# One antibody, one yeast surface: reading an interface mutation by mutation

The most distinctive residue of this site was a lysine, positively charged and directly preceded in sequence by a negatively charged aspartate. The pair followed a strand rich in greasy side chains, so a binder had to satisfy opposite charges and a hydrophobic surface at once. The target was N-alpha-acetyltransferase 38, the auxiliary subunit of NatC, from Saccharomycetaceae. The binder was an antibody Fv, a paired VH and VL.

Target sequence: MDILKLSDFIGNTLIVSLTEDRILVGSLVAVDAQMNLLLDHVEERMGSSSRMMGLVSVPRRSVKTIMIDKPVLQELTANKVELMANIV

Starting design: VH: EVQLVESGGGLVQPGGSLRLSCAASGFFSFPFTSHWVRQAPGKGLEWVASIHTSSGATSYADSVKGRFTISADTSKNTAYLQMNSLRAEDTAVYYCARSFVGIDLEGGVVDAIKYWGQGTLVTVSS VL: DIQMTQSPSSLSASVGDRVTITCRASQSIYSTLAWYQQKPGKAPKLLIYSASNLQSGVPSRFSGSRSGTDFTLTISSLQPEDFATYYCQQDLLLYTPYTFGQGTKVEIK

Computed backbone of the complex, before any changes:
């Protein structure tokens, strides 16, 4: 059994690398059936430059990689494991 | 091109000290975990130590606790392994490595060691 | 601490053979297991993550599976470039120490 899936990350900050070496940092709000991402509070980073973009829809095909900070993942994983142990 | 390069290996006597460095290039600026993994001649892989760059959290294998210290200087994009009180059983090729927590849109979560350096040999011998 | 017991320690096979390598965890680790390939004088290379997911650029003849605490790496049709040592590892999500299996050397028959 897999512990986490993409929808479990809703409400958490993701680091999305796009084509052309662009990075979006934002909170995951939603994921649709085609795995397109809706991010809010988005900061776009390119090299040393950045700009705020607010709410951004990211097509799946534009996504190069998706990263999350490890302590956030560890907390989500621990909470999920604890929940599964209590359901029996 | 993504690259990790170890340096600082060599011959040292038992009880001596050595400092390994791992210089990185070609990575985006993300939080990541830096690792040292060693392999004694003819033997398997042994994880040694890790440091997470955003929290500073460290962890060590029992075989090296109290003797080895992992650190990172994010401004120089470099990780270090300070090795003290070296023993013959510490003789190995030392790899530096990086893991990033990735989310695979089809395959779930990735937290495995994707990027490896070429290794540097440490020999602890009289 | 999690122990990873890998078997066999070595095997001999011919090109075209189906090869199976097993790794057993001493307690449940869910699907938090990775497989690596290492050739002599080279750094390890990630093959499989999360027990069954193929790393980008890895040929489709490699596959991974899980049954409880038993994990399997399968090479469906062995190629000359697949002669190497294979390691399992509990991946980095759950606990330290991060334990590798002892390795399985796949040799030409």
């Amino acid at each position: 059994m897999d512990i986490l899936k993409l929808s479990d990350f809703i409400g958490n900050t993701l680091i999305v690398s796009l084509t052309e070496d662009r990075i979006l940092v934002g909170s995951l709000v939603a994921v649709d059936a085609q795995m397109n991402l809706l991010l809010d509070h988005v900061e776009e980073r390119m090299g040393s430059s950045s700009r705020m973009m607010g709410l951004v829809s990211v097509p799946r095909r534009s996504v190069k990689t998706i990263m999350i900070d490890k302590p956030v993942l560890q907390e989500l994983t621990a909470n999920k494991v604890e929940l599964m142990a209590n359901i029996v | 091109e993504v690259q990790l390069v170890e340096s600082g290996g060599g011959l040292v006597q038992p009880g001596g000290s050595l400092r390994l460095s791992c210089a990185a290039s070609g990575f985006f600026s993300f939080p990541f975990t830096s690792h040292w993994v060693r392999q004694a001649p003819g033997k398997g892989l042994e994880w040694v130590a890790s440091i997470h760059t955003s929290s500073g959290a460290t962890s060590y294998a029992d075989s090296v606790k109290g003797r080895f210290t992992i650190s990172a200087d994010t401004s120089k994009n470099t990780a270090y392994l300070q090795m003290n009180s070296l023993r013959a059983e510490d003789t190995a090729v030392y790899y530096c490595a990086r893991s990033f927590v990735g989310i695979d849109l089809e395959g779930g979560v990735v937290d495995a060691i994707k990027y490896w350096g070429q290794g540097t040999l440490v020999t602890v011998s009289s | 601490d999690i122990q990873m017991t890998q078997s066999p320690s070595s095997l001999s096979a011919s090109v075209g053979d189906r090869v199976t390598i097993t790794c057993r965890a001493s307690q449940s680790i869910y699907s938090t297991l990775a497989w690596y390939q290492q050739k002599p004088g080279k750094a390890p290379k990630l093959l499989i993550y999360s027990a069954s997911n193929l790393q980008s650029g890895v040929p489709s003849r490699f596959s991974g599976s899980r049954s409880g605490t038993d994990f399997t790496l399968t090479i469906s049709s062995l190629q000359p470039e697949d002669f190497a040592t294979y390691y399992c590892q509990q991946d980095l999500l759950l606990y330290t120490p991060y334990t590798f299996g002892q390795g399985t050397k796949v040799e030409i028959k």

The lysine was K70 and the aspartate D69; the strand before them included I66, M67 and I68. Binder residues carry the prefix H: or L:, and target residues carry none. Numbering is sequential along each chain, not an antibody scheme. The structures were computer predictions, and so were the effects on binding, which were judged from the modelled interface; nothing was measured.

In the starting model, the third heavy-chain loop, CDR-H3, supplied much of the contact. H:V101 and H:I103 paired backbone to backbone with I68 and I66, while H:D111 formed a salt bridge with K70. H:H52 and H:S54 hydrogen-bonded to D69. On the light chain, L:Y30 lay against I3, V81 and M84. Each variant below was compared with the parent, meaning the best design up to that point.

## 1. H:G107L

Computed H:G107L against the parent: predicted negative for binding, so the parent was kept. H:G107 sat in CDR-H3 and had no steady contact with the target. Its leucine replacement could not be placed reliably in the model, so the contacts did not explain the loss. One possibility is size: glycine has almost no side chain, and leucine has a bulky one that must find room.

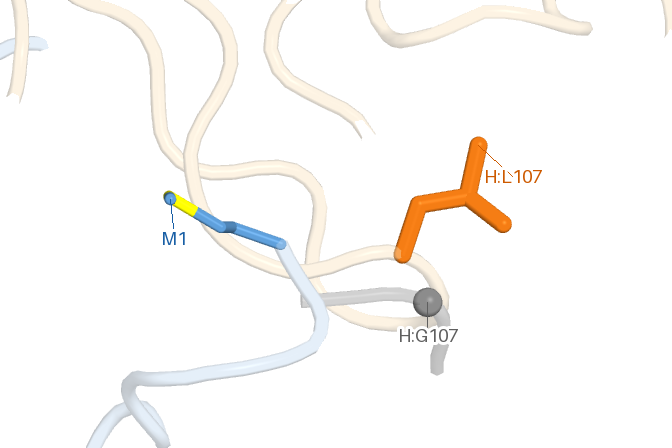
Close-up of H:G107L near target residue M1, with the old side chain in gray, the new one in orange and the target in blue. These views use one predicted model apiece and draw its polar contacts as dashes; the discussion ignores those that don't recur across predictions.

## 2. H:S54L

The binder was changed by H:S54L, and what followed for predicted binding was impairment; the parent stayed in place. H:S54, in CDR-H2, had hydrogen-bonded to D69. The model gave no dependable position for the leucine, so its new contacts remained unknown. The likely reason was polarity: a leucine side chain cannot hydrogen-bond, and it offered an acidic neighbour nothing in return for the lost serine hydroxyl.

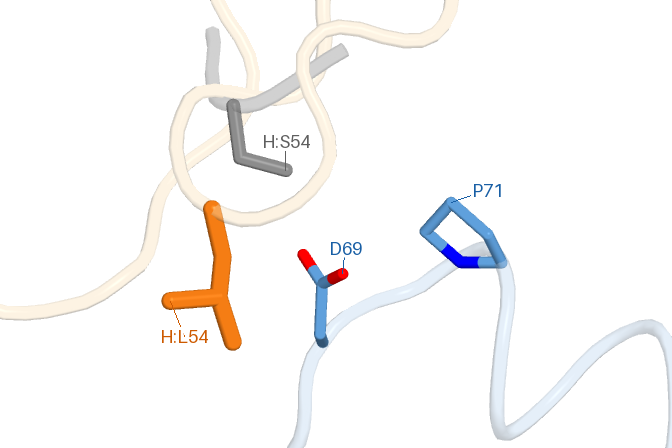
Close-up of H:S54L with target residues D69 and P71.

## 3. H:L105F

The thing to know about H:L105F is that it was predicted to strengthen the interaction with the target, and it became the new parent. In CDR-H3, H:L105 had rested on I66 alone. The phenylalanine kept that contact and also met L6, M35, R60 and V63. The gain probably came from a larger, aromatic side chain covering more of a mostly hydrophobic patch.

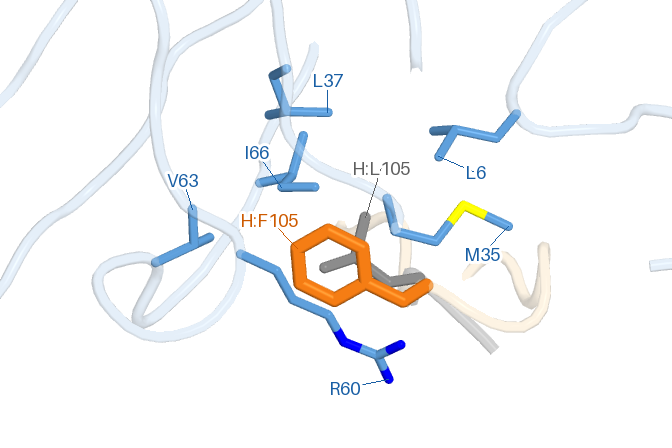
Close-up of H:L105F with target residues L6, M35, L37, R60, V63 and I66.

## 4. H:V101W/H:D111N/L:L94I

H:V101W/H:D111N/L:L94I was evaluated for its effect on binding to the target, and the predicted call was strongly unfavorable. The parent was retained. Before the change, H:V101 touched I68, K70 and L73 and shared a backbone pairing with I68; H:D111 held its salt bridge with K70; and L:L94, in CDR-L3, lay against Q74 and T77. None of the three new side chains had a trustworthy placement. Asparagine carries no charge, so losing the attraction to K70 may have contributed, but the mutations came together and the blame could not be divided among them.

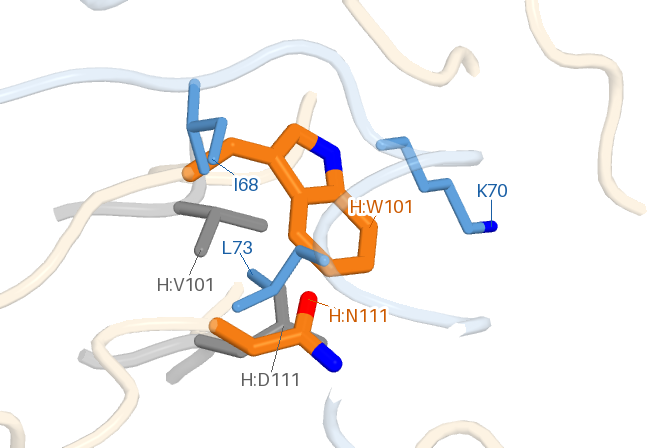
Close-up of H:V101W and H:D111N with target residues I68, K70 and L73.

## 5. H:F30Y

Computed H:F30Y against the parent: predicted flat for binding, and the parent was unchanged. H:F30, in CDR-H1, packed against I15 and M67, and the tyrosine did the same. Tyrosine is phenylalanine with an added hydroxyl, so the aromatic ring probably preserved the contact while the hydroxyl found no new partner.

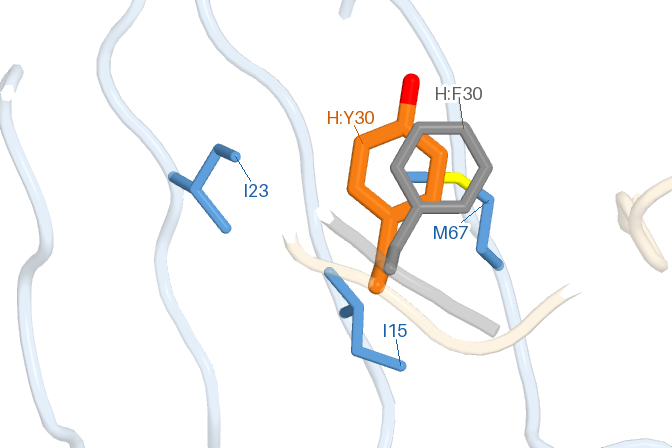
Close-up of H:F30Y with target residues I15, I23 and M67.

## 6. H:F30Q

The binder was changed by H:F30Q at the same position, and predicted binding was impaired; the parent was kept. Glutamine still met M67 but no longer reached I15. Elsewhere, H:P31 picked up I15 and L:L94 picked up A78, yet these gains did not rescue the variant. A polar side chain was probably a poor exchange for an aromatic one against I15 and M67, both hydrophobic.

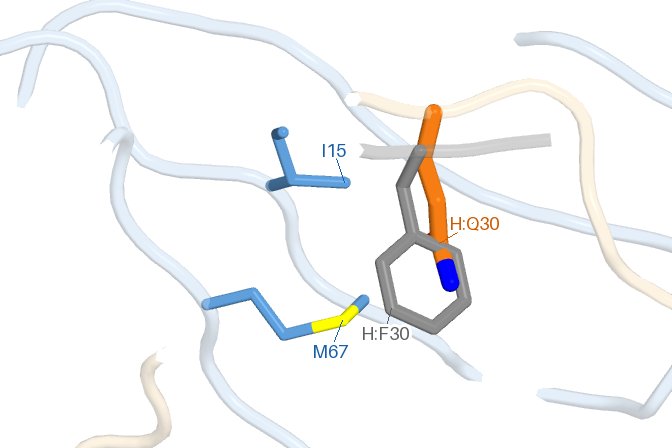
Close-up of H:F30Q with target residues I15 and M67.

## 7. H:V109L

The thing to know about H:V109L is that it was predicted to weaken the interaction with the target, so the parent stood. H:V109, late in CDR-H3, had packed against M1 and L73. Leucine, though larger and just as greasy, kept only L73. The extra bulk may have fitted poorly here, a reminder that more hydrophobic surface helps only where there is space for it.

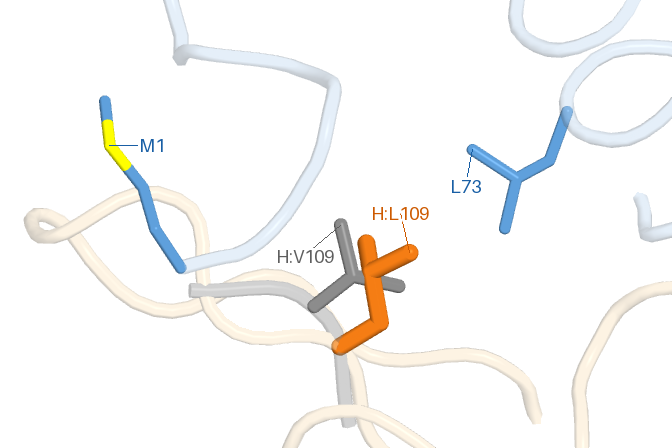
Close-up of H:V109L with target residues M1 and L73.

## 8. H:G102L

H:G102L was evaluated for its effect on binding to the target, and the predicted call was strongly favorable. This variant became the new parent. H:G102, in CDR-H3 between the two residues that paired with the target strand, had made only marginal contact with I66 and M67. Leucine packed firmly against M67. The likely benefit was a hydrophobic side chain where glycine had offered almost none.

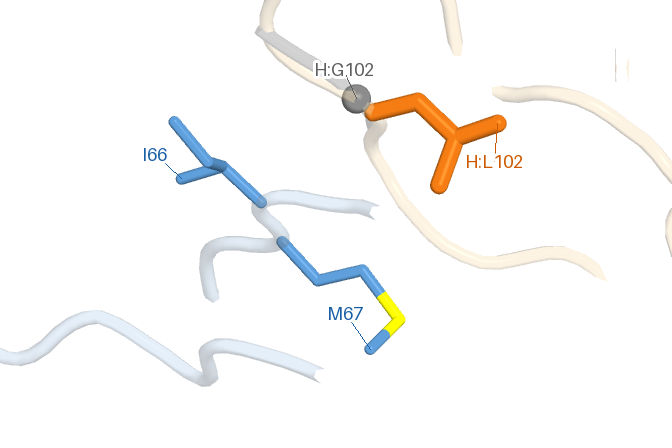
Close-up of H:G102L with target residues I66 and M67.

## 9. H:S29D/H:F30V/H:S54T

Computed H:S29D/H:F30V/H:S54T against the parent: predicted positive for binding, and the triple variant became the new parent. In CDR-H1, H:S29 had grazed R45, whereas H:D29 hydrogen-bonded to it through its backbone. H:V30 kept I15 but gave up the I23 contact of H:F30. In CDR-H2, H:T54 only brushed D69, where H:S54 had hydrogen-bonded. L:Y95, which had not changed, now met Q74. An acidic side chain near positively charged R45 may have helped, but no single mutation could be credited.

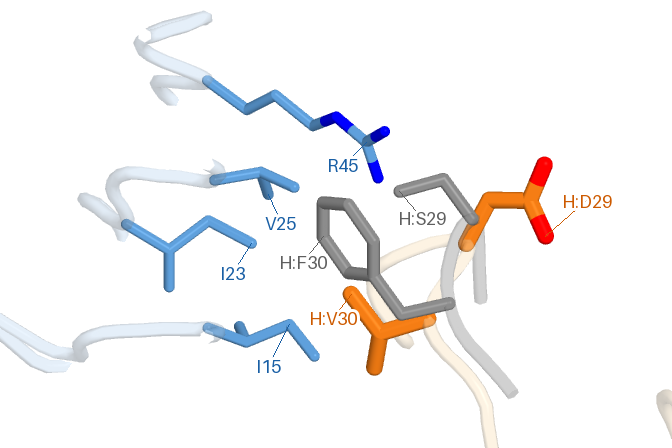
Close-up of H:F30V and H:S29D with target residues I15, I23, V25 and R45.

## 10. H:F28P/L:T32K/L:Y95F

The binder was changed by H:F28P/L:T32K/L:Y95F, and the predicted consequence for binding was impairment; the parent was kept. H:F28, in CDR-H1, had packed against D21, I23 and R45, and proline retained only I23. L:T32, in CDR-L1, had no steady target contact before or after becoming lysine. L:F95 still met Q74, as the tyrosine had. H:V101 also lost its contact with L73. The smaller side chain at H:28 was a plausible cause, though the combination did not isolate it.

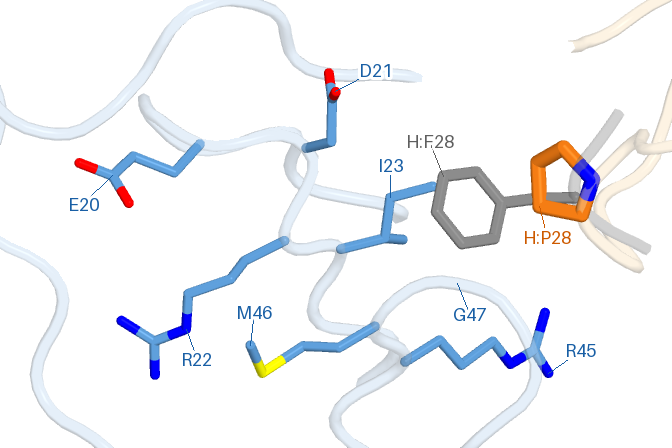
Close-up of H:F28P with target residues E20, D21, R22, I23, R45, M46 and G47.

## 11. H:G107L, in the newer parent

The thing to know about H:G107L in this parent is that it was predicted to weaken the interaction with the target greatly. The parent remained. Here H:G107 had lightly touched L4, K5, L6 and F9. The leucine variant instead paired backbone to backbone with M1, while L:L94 lost its contacts with K70 and L73 and its backbone hydrogen bond to Q74. As before, the bulk of leucine in place of glycine was a reasonable suspect, and one new hydrogen bond did not offset the damage.

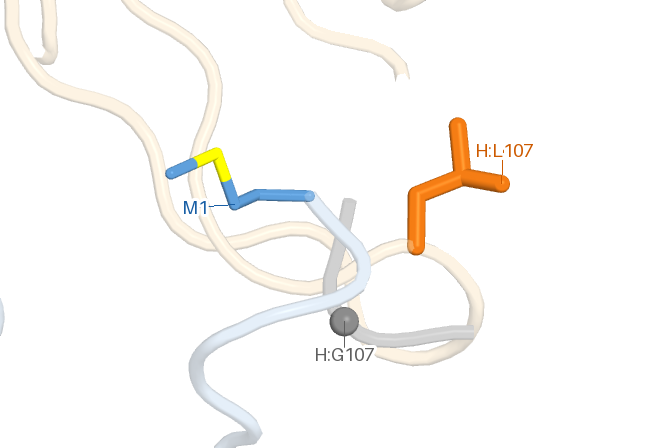
Close-up of H:G107L near target residue M1, with the old binder laid onto the new pose.

## 12. H:F28L/L:Y95N/L:Y98F

H:F28L/L:Y95N/L:Y98F was evaluated for its effect on binding to the target, and the predicted call was neutral. The parent was unchanged. H:L28 kept D21 but lost I23 and R45. L:N95 no longer met Q74, and L:F98, lacking tyrosine's hydroxyl, lost the hydrogen bond to K70. Against these losses, H:V30 gained M67, H:T54 hydrogen-bonded to D69, and L:D91 formed a salt bridge with K70. The new contacts may have balanced the old, leaving the separate effects hidden.

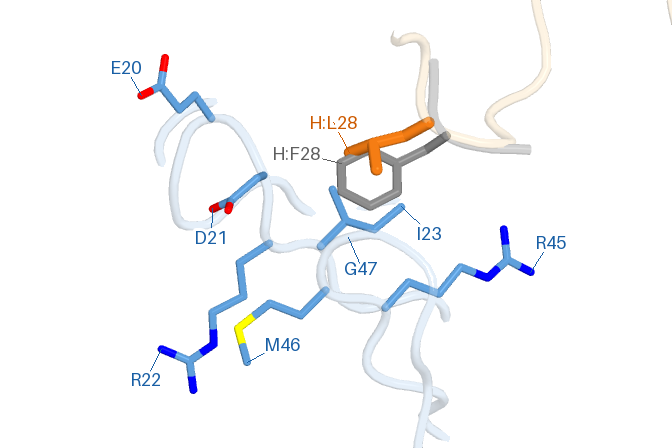
Close-up of H:F28L with target residues E20, D21, R22, I23, R45, M46 and G47.

## 13. L:Y95F

Computed L:Y95F against the parent: predicted flat for binding, with the parent retained. L:Y95, in CDR-L3, had packed against Q74; the phenylalanine packed against T77 instead, and H:T54 gained a hydrogen bond to D69. The tyrosine hydroxyl therefore seemed dispensable. Tested alone, this mutation did no predicted harm, which shifted suspicion for the earlier H:F28P/L:T32K/L:Y95F loss toward its other two changes.

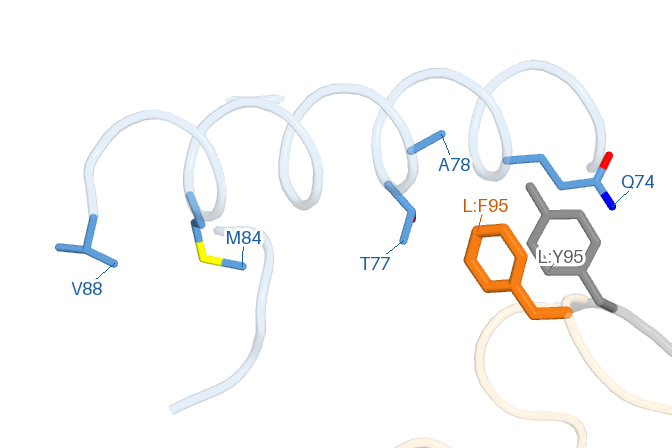
Close-up of L:Y95F with target residues Q74, T77, A78, M84 and V88.

## 14. H:V109A

The binder was changed by H:V109A, with no net effect on predicted binding; the parent was kept. Both valine and the smaller alanine packed against L73. H:T54 gained a hydrogen bond to D69, H:D111 packed on K70, and L:D91 formed a salt bridge with it. L:L94, however, lost K70, L73 and its backbone hydrogen bond to Q74. Those same L:L94 losses had accompanied the severe result for H:G107L, so they could not by themselves account for it.

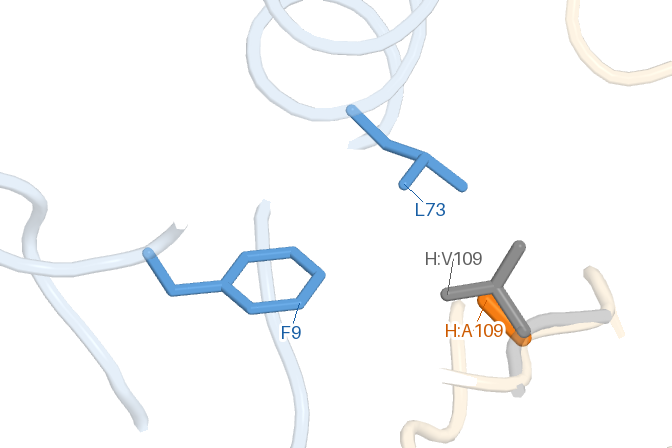
Close-up of H:V109A with target residues F9 and L73.

## 15. H:G107F

The thing to know about H:G107F is that it was predicted to weaken the interaction with the target greatly, and the parent stayed. The phenylalanine barely reached M1. H:V30 gained M67, H:P31 gained I15, and H:E106 formed a salt bridge with R60, but H:F28 lost R45 and L:L94 lost K70 and L73. Listed contacts alone did not explain so large a drop. Side-chain bulk at this glycine position remained the simplest inference, shared with leucine.

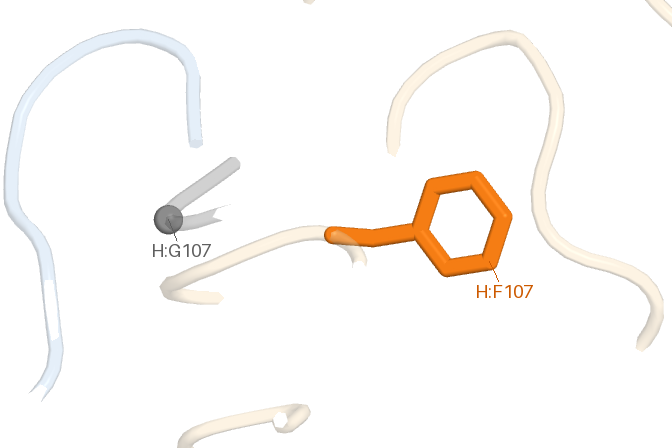
Close-up of H:G107F, with the old binder laid onto the new pose and no target residue close enough to be drawn.

## 16. H:V110N

H:V110N was evaluated for its effect on binding to the target, and the predicted call was neutral, leaving the parent in place. Neither valine nor asparagine at this CDR-H3 position had a steady target contact, which probably explains why a change in polarity mattered little. Around it, H:P31 gained I15, H:T54 packed on D69 and H:V109 reached F9, while H:F28 lost R45, L:Y30 lost I3 and L:L94 lost K70.

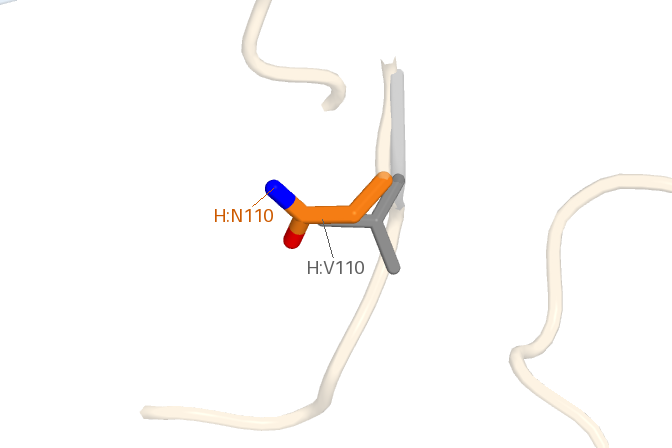
Close-up of H:V110N, with no target residue close enough to be drawn.

## 17. H:T33S

Computed H:T33S against the parent: predicted flat for binding, so the parent was again kept. Threonine and serine at this CDR-H1 position both made only slight contact with K70, and both carry a hydroxyl, so little was likely to change. L:L93 took up contact with L73 and a backbone hydrogen bond to Q74, just as L:L94 lost its own versions of both, along with K70.

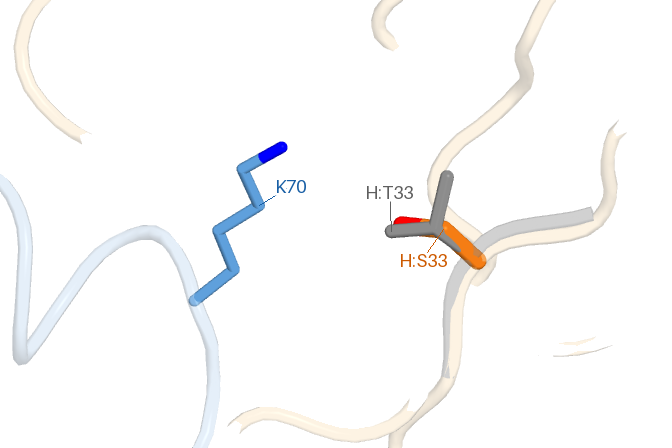
Close-up of H:T33S with target residue K70.

## The best design and what the target wants

The best design overall was the parent that emerged from H:S29D/H:F30V/H:S54T, which also carried H:L105F and H:G102L. It was predicted to bind far better than the starting design.

Final design: VH: EVQLVESGGGLVQPGGSLRLSCAASGFFDVPFTSHWVRQAPGKGLEWVASIHTTSGATSYADSVKGRFTISADTSKNTAYLQMNSLRAEDTAVYYCARSFVLIDFEGGVVDAIKYWGQGTLVTVSS VL: DIQMTQSPSSLSASVGDRVTITCRASQSIYSTLAWYQQKPGKAPKLLIYSASNLQSGVPSRFSGSRSGTDFTLTISSLQPEDFATYYCQQDLLLYTPYTFGQGTKVEIK

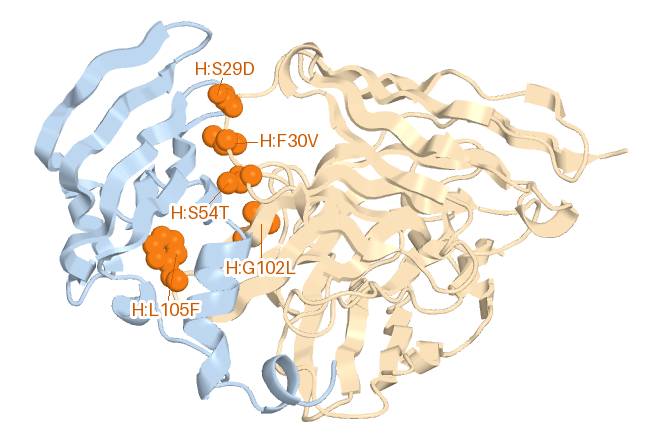
The whole final complex, with the target in pale blue, the binder in pale orange and the side chains that differ from the start as orange spheres.

The predictions favored a CDR-H3 that laid hydrophobic side chains along the target strand. Position H:105 favored a large aromatic, which spread across L6, M35, V63 and I66 and touched R60. Position H:102 favored leucine against M67. Between and beside them, H:V101 and H:I103 kept their backbone pairing with I68 and I66, a feature worth preserving although neither position was tested alone.

Size had limits. H:107 favored glycine, since leucine and phenylalanine were both predicted to hurt. H:109 tolerated alanine but not leucine, so valine or something smaller was the safer choice. H:110, which faced no steady partner, tolerated a polar replacement.

In CDR-H1, H:30 favored a nonpolar or aromatic side chain near I15: tyrosine matched phenylalanine, glutamine was worse, and valine appeared in the improved triple variant. An aspartate at H:29, close to R45, came from that same triple, so its own value is unproven. H:28 was less clear, because proline and leucine were tried only in combinations.

Around the charged pair, the predictions favored polar partners. For D69, that meant H:H52 and a small hydroxyl side chain at H:54, where leucine was unfavorable. For K70, it meant the acidic H:D111, whose loss was tested only within a harmful combination. On the light chain, L:95 accepted phenylalanine in place of tyrosine, and L:L94 contributed contacts whose loss was sometimes tolerated. The clearest things to avoid were bulk at H:107, a greasy side chain facing D69 from H:54 and a polar one facing I15 from H:30.